The target was the prohead protease from Bacillota.

Target sequence: MINKLVIDTLKPLGIPVGFQKYSGSDTTYITFHEYLQSGEEFEEDEEAFTGHYVQVDIWSKADYTTLASNIKALLIAAGFQRLNEADFYEPDTGLYHKGLKFYYLESKEVD

Starting nanobody, numbered sequentially along the chain: QVQLQESGGGLVQPGGSLRLSCAASGTIISKLVLGWYRQAPGKERELVASILLGGLKNYAESVEGRFTISRDNVKNTLYLQMNSLKPEDTAMYYCRDLIGDSWGQGTQVTVSS

Predicted starting complex, target first:
């Protein structure tokens, strides 16, 4: 399960990680969601792999440069491939948001 | 290629202290994301403490305020200072490189009256 993999992989960060949303009061938190899932079948006549496209979002009013580095290191070590990243500022609220996009190729379990 | 070797385990009375060490070789310890894990009899391994890139630290709720993770970049060694030990802290303790998927062989901590 891709969702469990993301949560477990990021657990050492000690920061709230929410699927799609975060409802707490922390000033720094992480959300993630899968924005595309594709069948990478071919290989024969049957789907052997599933491609997961996952976006991980850091939400913080503080500097998150070190947090972003740790997220990338942990996810890459877990088998994710980093695709791209982007920084966003909300001028009106001062909210800072970093989006990180990853790809994970899951081998389909057939046994 | 990171190699990890724990030491410092032993038998200690409740309320006592121990310091575990994890010597790293094969890379500079400051480039690692490291954790201490423990496994009690009949239970799964659980994360006890972690130290992230940049030196940020995190602890399991069960050890908050009693354990301290640290590293010495000159000695290339990770530490776990364990104070106010309780019988429920009895477990095999492992250090782990979370990035390279490397584990030490473990060191036993036994807290017994």
């Amino acid at each position: 399960m891709i969702n469990k993999l993301v949560i477990d992989t990021l657990k050492p960060l000690g920061i709230p990680v929410g699927f799609q949303k975060y409802s707490g009061s922390d000033t720094t938190y992480i959300t993630f969601h899968e924005y595309l899932q594709s069948g990478e079948e071919f290989e024969e006549d049957e789907e052997a792999f599933t491609g997961h496209y996952v976006q991980v979002d850091i939400w913080s009013k503080a500097d998150y440069t070190t947090l972003a580095s740790n997220i990338k290191a942990l996810l890459i070590a877990a088998g994710f491939q980093r695709l791209n990243e982007a920084d966003f500022y909300e001028p009106d609220t001062g909210l800072y948001h970093k989006g990180l996009k990853f790809y994970y190729l899951e081998s389909k379990e057939v046994d | 290629q990171v190699q990890l070797q724990e030491s410092g385990g032993g038998l200690v009375q409740p309320g006592g202290s121990l310091r575990l060490s994890c010597a790293a070789s094969g890379t500079i310890i400051s480039k690692l994301v490291l954790g201490w894990y423990r496994q009690a009899p009949g239970k799964e391994r659980e994360l006890v403490a972690s130290i992230l890139l940049g030196g940020l630290k995190n602890y399991a709720e069960s050890v908050e305020g009693r354990f301290t993770i640290s590293r010495d970049n000159v000695k290339n060694t990770l530490y776990l200072q364990m104070n106010s030990l309780k019988p429920e802290d009895t477990a095999m303790y492992y250090c782990r490189d979370l990035i390279g998927d490397s584990w030490g062989q473990g060191t036993q901590v036994t807290v017994s009256s």

All structures and outcomes here were predicted computationally, and none was tested by experiment.

## Step 1: I28P and L53E

With I28P in CDR1 and L53E in CDR2, the modelled interface deteriorated. Binder I28 had made no lasting contact, whereas L53 had rested against target N70 and hydrogen-bonded to it through the backbone. The variant could not be placed reliably, so the cause remained unclear.

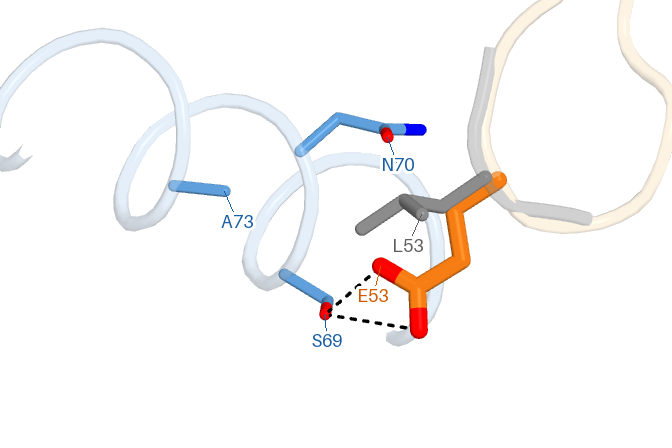
L53E beside target S69, N70 and A73, with the old side chain gray, the new one orange and target residues blue. Throughout, dashed lines are the polar contacts of just the one model drawn; some don't hold up in repeat predictions, and the text doesn't count them.

## Step 2: L52P and G54S

The CDR2 substitutions L52P and G54S made the modelled interface deteriorate sharply. Binder L52 had lain against target L13 and N70, while G54 had only grazed target T66. No dependable pose emerged. Proline may have removed useful packing or distorted the loop, though its effect was not separated from serine's.

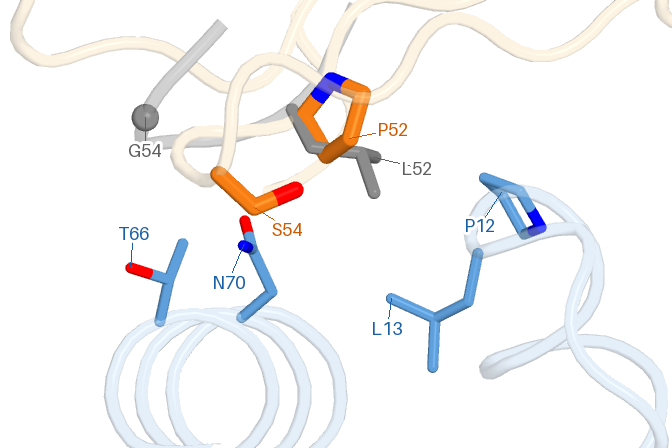
L52P and G54S, overlaid on the earlier pose, with target P12, L13, T66 and N70.

## Step 3: L53G and L56F

When CDR2 received L53G and L56F, the modelled interface deteriorated greatly. The leucines had touched target N70 and T66, respectively, and the variant's placement was uncertain. Glycine may have made the loop too flexible, but neither substitution was tested alone.

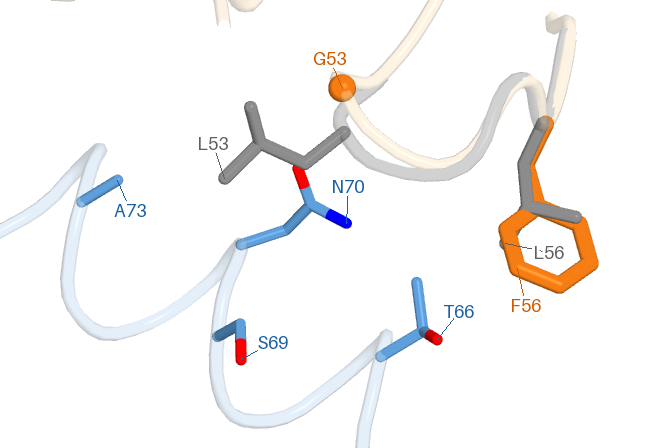
L53G and L56F, overlaid on the earlier pose, with target T66, S69, N70 and A73.

## Step 4: V33L and D101K

V33L in CDR1 and D101K in CDR3 improved the modelled interface, and this variant replaced the starting nanobody as the best design so far. Binder V33 had scarcely reached target N70 and L74, but the longer leucine settled against L74, a nonpolar helix residue. Binder K101 brushed target A77 and A78, where aspartate had made no stable contact. Binder S50 and L52 also gained packing against target P12, and binder N58 against target L13. Better hydrophobic fit was a plausible cause, although either substitution could have contributed.

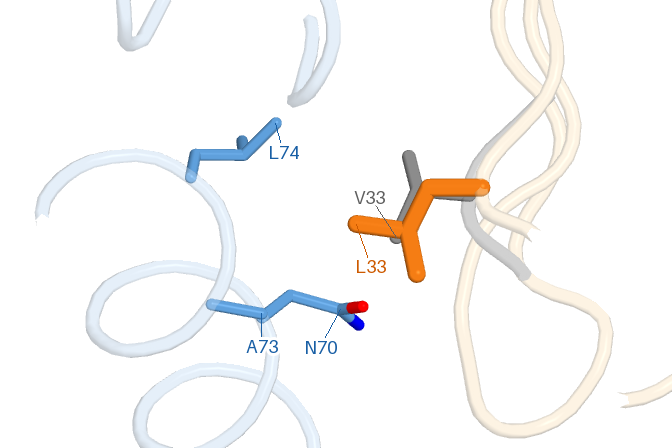
V33L with target N70, A73 and L74.

## Step 5: N58Y

With N58Y alone in CDR2, the modelled interface improved, and the substitution was kept. Asparagine had touched target L13 and G14, whereas tyrosine spread over K11, P12 and G14. Its broad ring probably suited this helix end, where proline and glycine offer surfaces for an aromatic group to lie on. Binder L56 gained contact with target L13 and I15, and binder I99 regained target L74, lost in the previous step. Binder L53 stopped packing against target S69.

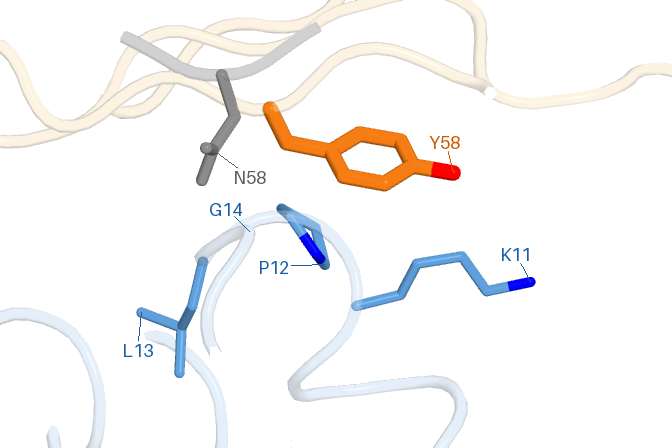
N58Y with target K11, P12, L13 and G14.

## Step 6: L33N and L52H

L33N in CDR1 and L52H in CDR2 caused a large deterioration of the modelled interface. Binder L33 had covered target L74, and binder L52 had met target P12, L13 and N70. The variant found no reliable position, perhaps because polar side chains suited this largely nonpolar patch poorly.

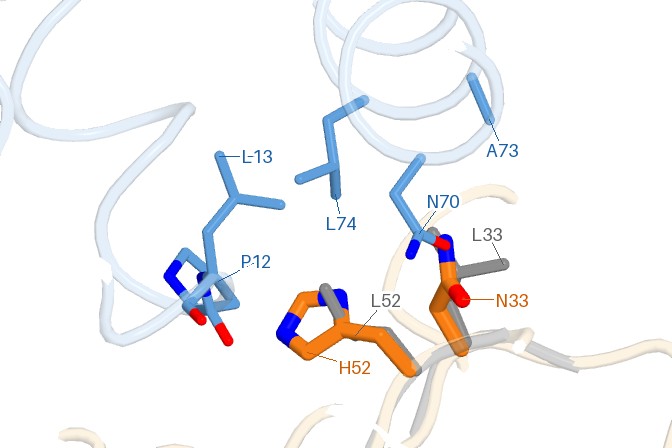
L33N and L52H, overlaid on the earlier pose, with target P12, L13, N70, A73 and L74.

## Step 7: L53T and I99P

After L53T in CDR2 and I99P in CDR3, the modelled interface deteriorated severely. Binder L53 had engaged target N70, and binder I99 had lain along the target helix at A73, L74 and A77. Proline might have disrupted that nonpolar packing, but without a trustworthy pose neither substitution could be singled out.

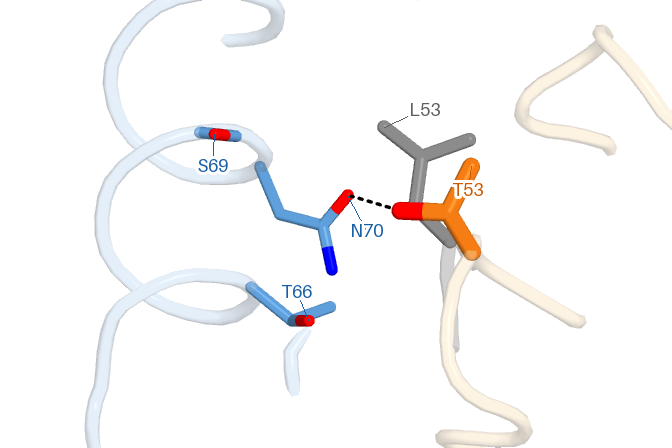
L53T with target T66, S69 and N70.

## Step 8: L33P and I99L

Pairing L33P in CDR1 with I99L in CDR3 made the modelled interface deteriorate markedly. Binder L99 retained target A73, L74 and A77, but binder P33 lost the contact with L74. Binder S50 no longer packed against target P12, and binder L56 shifted from target L13 and I15 to T66. The contacts pointed toward the proline, without clearing I99L.

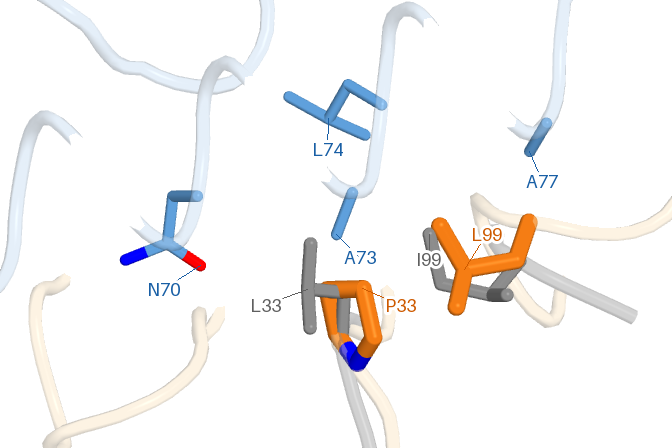
L33P and I99L with target N70, A73, L74 and A77.

## Step 9: L52I and I99L

With L52I in CDR2 and I99L in CDR3, the modelled interface deteriorated greatly. Binder I52 kept target L13 and N70 but lost P12, and binder L56 lost target L13 and I15. Position 99 kept its partners. Since leucine and isoleucine differ only in branching, shape appeared to matter as well as hydrophobicity.

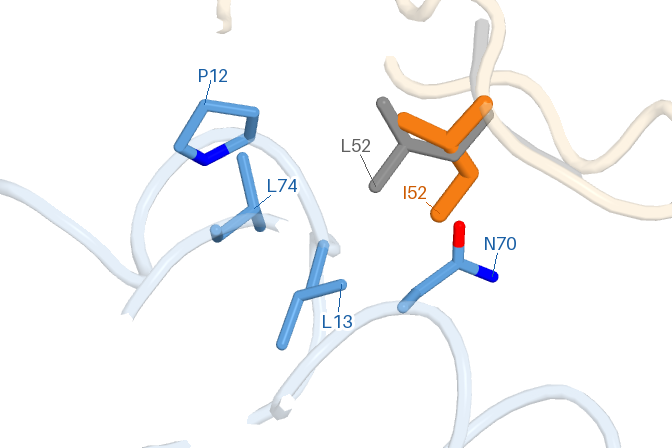
L52I with target P12, L13, N70 and L74.

## Step 10: L53E and L56M

L53E and L56M in CDR2 left the modelled interface essentially unchanged, and neither was kept. Binder E53 preserved the backbone hydrogen bond to target N70, trading packing there for contact with T66 and a hydrogen bond to S69. Binder M56 reached target L67 while retaining L13 and I15. The added contacts brought no evident net benefit.

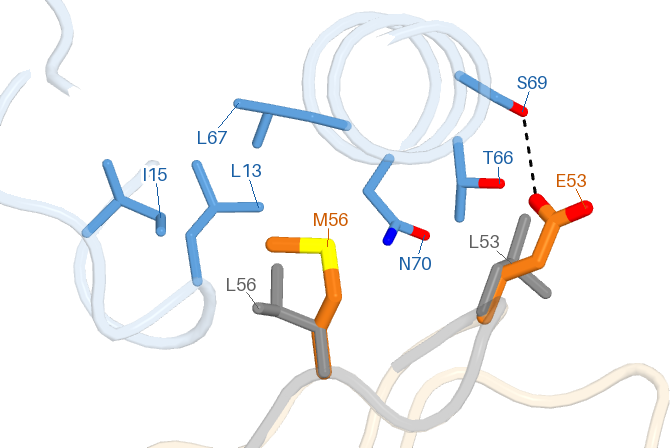
L53E and L56M with target L13, I15, T66, L67, S69 and N70.

## Step 11: L33Y and L52I

L33Y in CDR1 and L52I in CDR2 brought a steep deterioration of the modelled interface. Tyrosine left target L74 for A73 and N70, hydrogen-bonding to the latter, while binder I52 kept leucine's partners. Binder S50 lost its hydrogen bond to the backbone of target P12, and binder L56 lost target L13 and I15. The bulkier ring or the altered branching may have displaced CDR2.

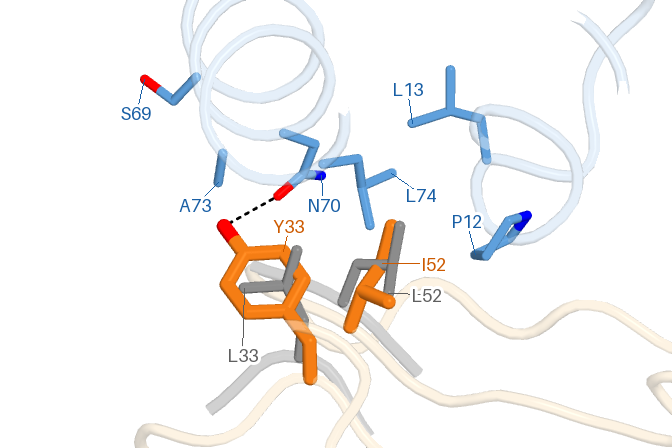
L33Y and L52I with target P12, L13, S69, N70, A73 and L74.

## Step 12: L53P and L56F

When CDR2 received L53P and L56F, the modelled interface improved, giving a new best design so far. Binder P53 gave up packing against target N70 but kept the backbone hydrogen bond. Binder F56 held target I15 and exchanged L13 for L67, bridging a loop and a helix. Proline may have steadied CDR2 while the ring filled a nonpolar space. L56F had also appeared in step 3, so its value probably depended on position 53 or the intervening substitutions.

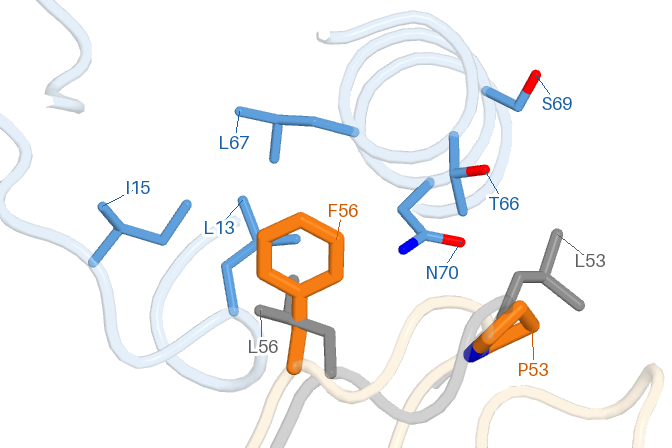
L53P and L56F with target L13, I15, T66, L67, S69 and N70.

## Step 13: F56M and Y58I

With F56M and Y58I in CDR2, the modelled interface deteriorated sharply. Binder F56 had covered target I15 and L67, and binder Y58 had covered target K11, P12 and G14. The variant could not be positioned with confidence, suggesting that at least one flat ring mattered.

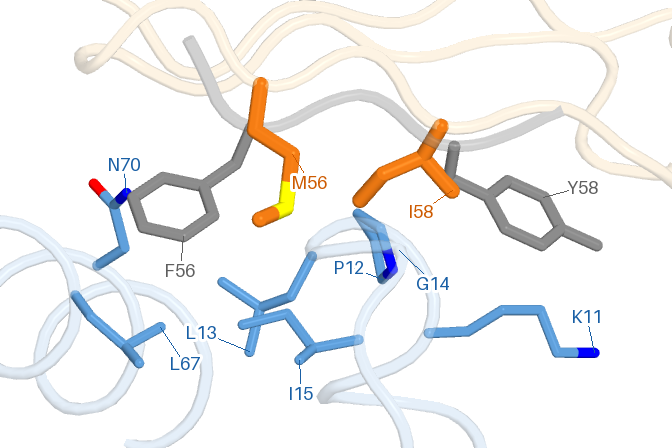
F56M and Y58I, overlaid on the earlier pose, with target K11, P12, L13, G14, I15, L67 and N70.

## Step 14: L33P and Y58T

L33P in CDR1 and Y58T in CDR2 made the modelled interface deteriorate severely, leaving no credible pose. Binder L33 had by now touched target A73 as well as L74. The smaller replacements probably could not reach that helix or cover the tyrosine's patch around target P12.

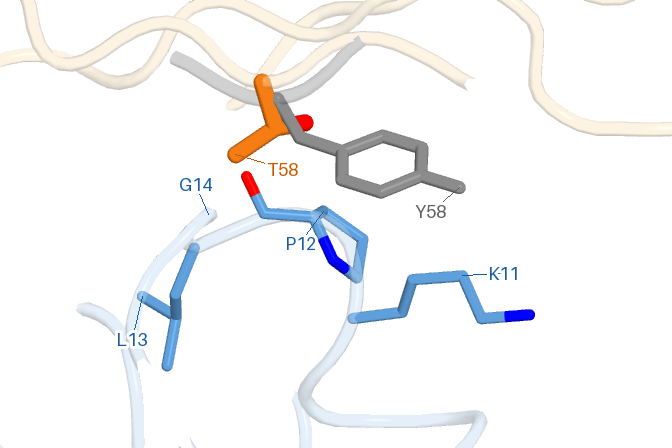
Y58T, overlaid on the earlier pose, with target K11, P12, L13 and G14.

## Step 15: G54T and L98F

Following G54T in CDR2 and L98F in CDR3, the modelled interface deteriorated greatly. Binder G54 had skimmed target T66, and binder L98 had leaned on target P12. Both substitutions added bulk, so crowding was possible, but the pose was too uncertain to show it.

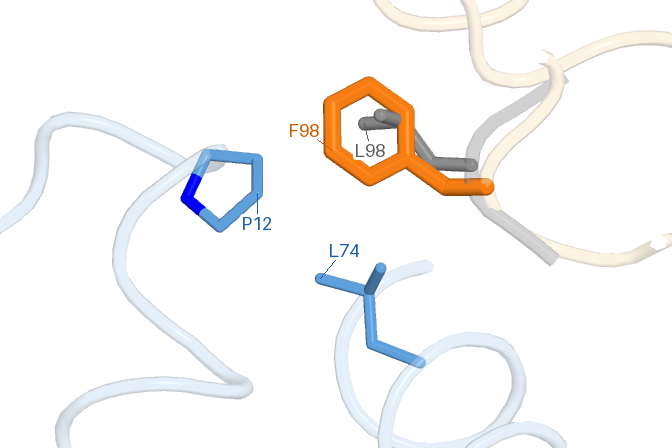
L98F with target P12 and L74.

## Step 16: P53R and K57I

With P53R and K57I in CDR2, the modelled interface held about level, and the pair was not adopted. Arginine kept the backbone bond to target N70 and added hydrogen bonds to S69 and N70. Binder position 57 stayed peripheral, while framework L47 gained target K11. The cost of desolvating and ordering arginine may have offset its new bonds.

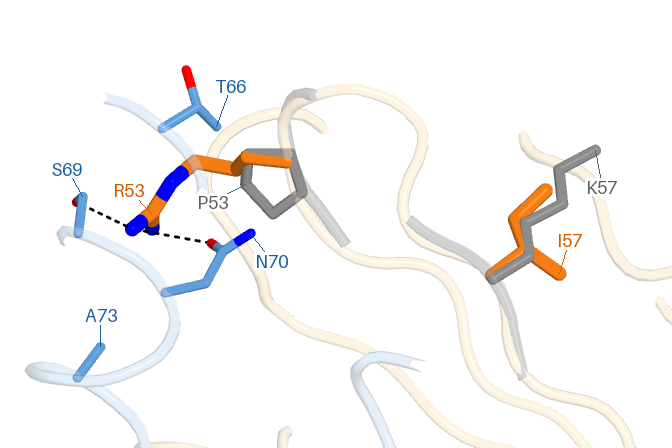
P53R and K57I with target T66, S69, N70 and A73.

## Step 17: F56M and Y58S

F56M and Y58S in CDR2 produced a large deterioration of the modelled interface. Methionine touched target L13, T66 and L67 but lost I15. Serine kept target P12 and hydrogen-bonded to the K11 backbone, but no longer packed against K11 or G14. The new bond apparently could not replace the lost aromatic surface.

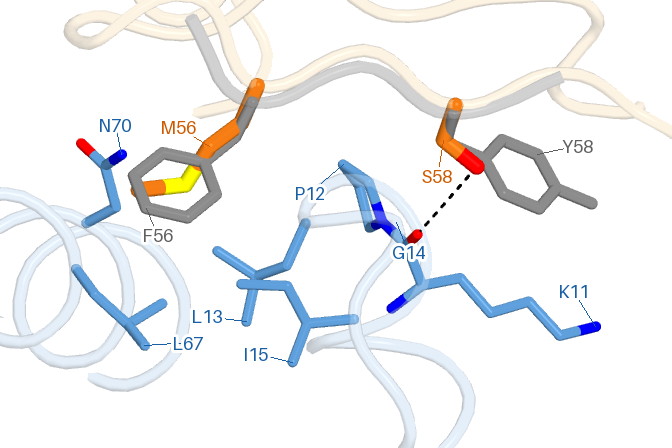
F56M and Y58S with target K11, P12, L13, G14, I15, L67 and N70.

## Step 18: S50I

S50I alone in CDR2 made the modelled interface deteriorate sharply, and no reliable pose remained. Serine had nestled against target P12 and hydrogen-bonded to its backbone. Isoleucine, larger and lacking a hydroxyl, could not make that bond and probably crowded the site.

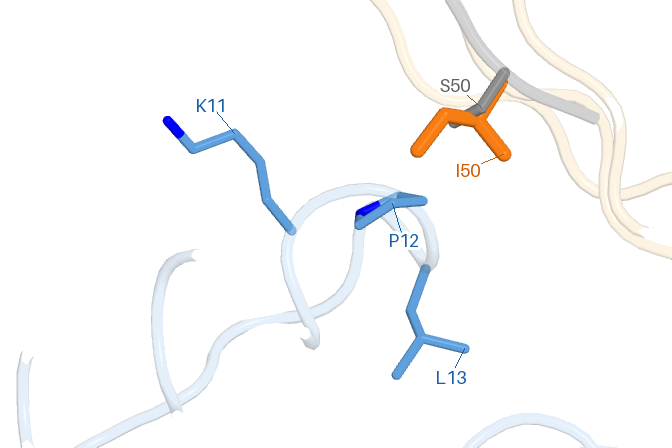
S50I, overlaid on the earlier pose, with target K11, P12 and L13.

## The final design

The best design overall came from step 12 and carried V33L, L53P, L56F, N58Y and D101K. Its modelled interface was greatly improved over the start, though predicted with only moderate confidence. In it, binder K101 hydrogen-bonded to the backbone of target A77.

Final sequence: QVQLQESGGGLVQPGGSLRLSCAASGTIISKLLLGWYRQAPGKERELVASILPGGFKYYAESVEGRFTISRDNVKNTLYLQMNSLKPEDTAMYYCRDLIGKSWGQGTQVTVSS

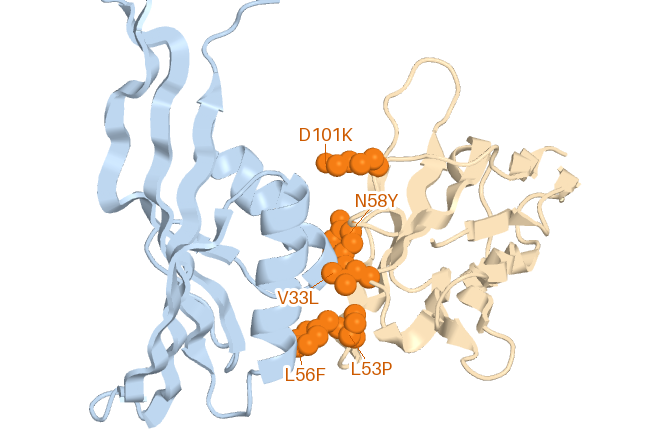
The final complex, with the target pale blue, the binder pale orange and the substituted side chains as orange spheres.

## What this target wanted

The predictions favored closely fitted nonpolar side chains: binder L33 and I99 on the target helix around A73 and L74, and binder L47, L52 and L98 around target P12. They also favored aromatic rings, with binder Y58 over target K11, P12 and G14, and binder F56 against target I15 and L67. Of the retained substitutions, only N58Y was tested alone.

The preferred polar anchors were a small serine at binder position 50, bonded to target P12, and the backbone of binder position 53, bonded to target N70. Position 53 accepted proline, glutamate or arginine in some combinations, but extra hydrogen bonds there brought no clear gain.

The predictions argued against isoleucine at binder position 50. With less certainty, because the substitutions came in pairs, they also disfavored replacing binder L33, L52, G54, L98 or I99, or removing the ring at position 58.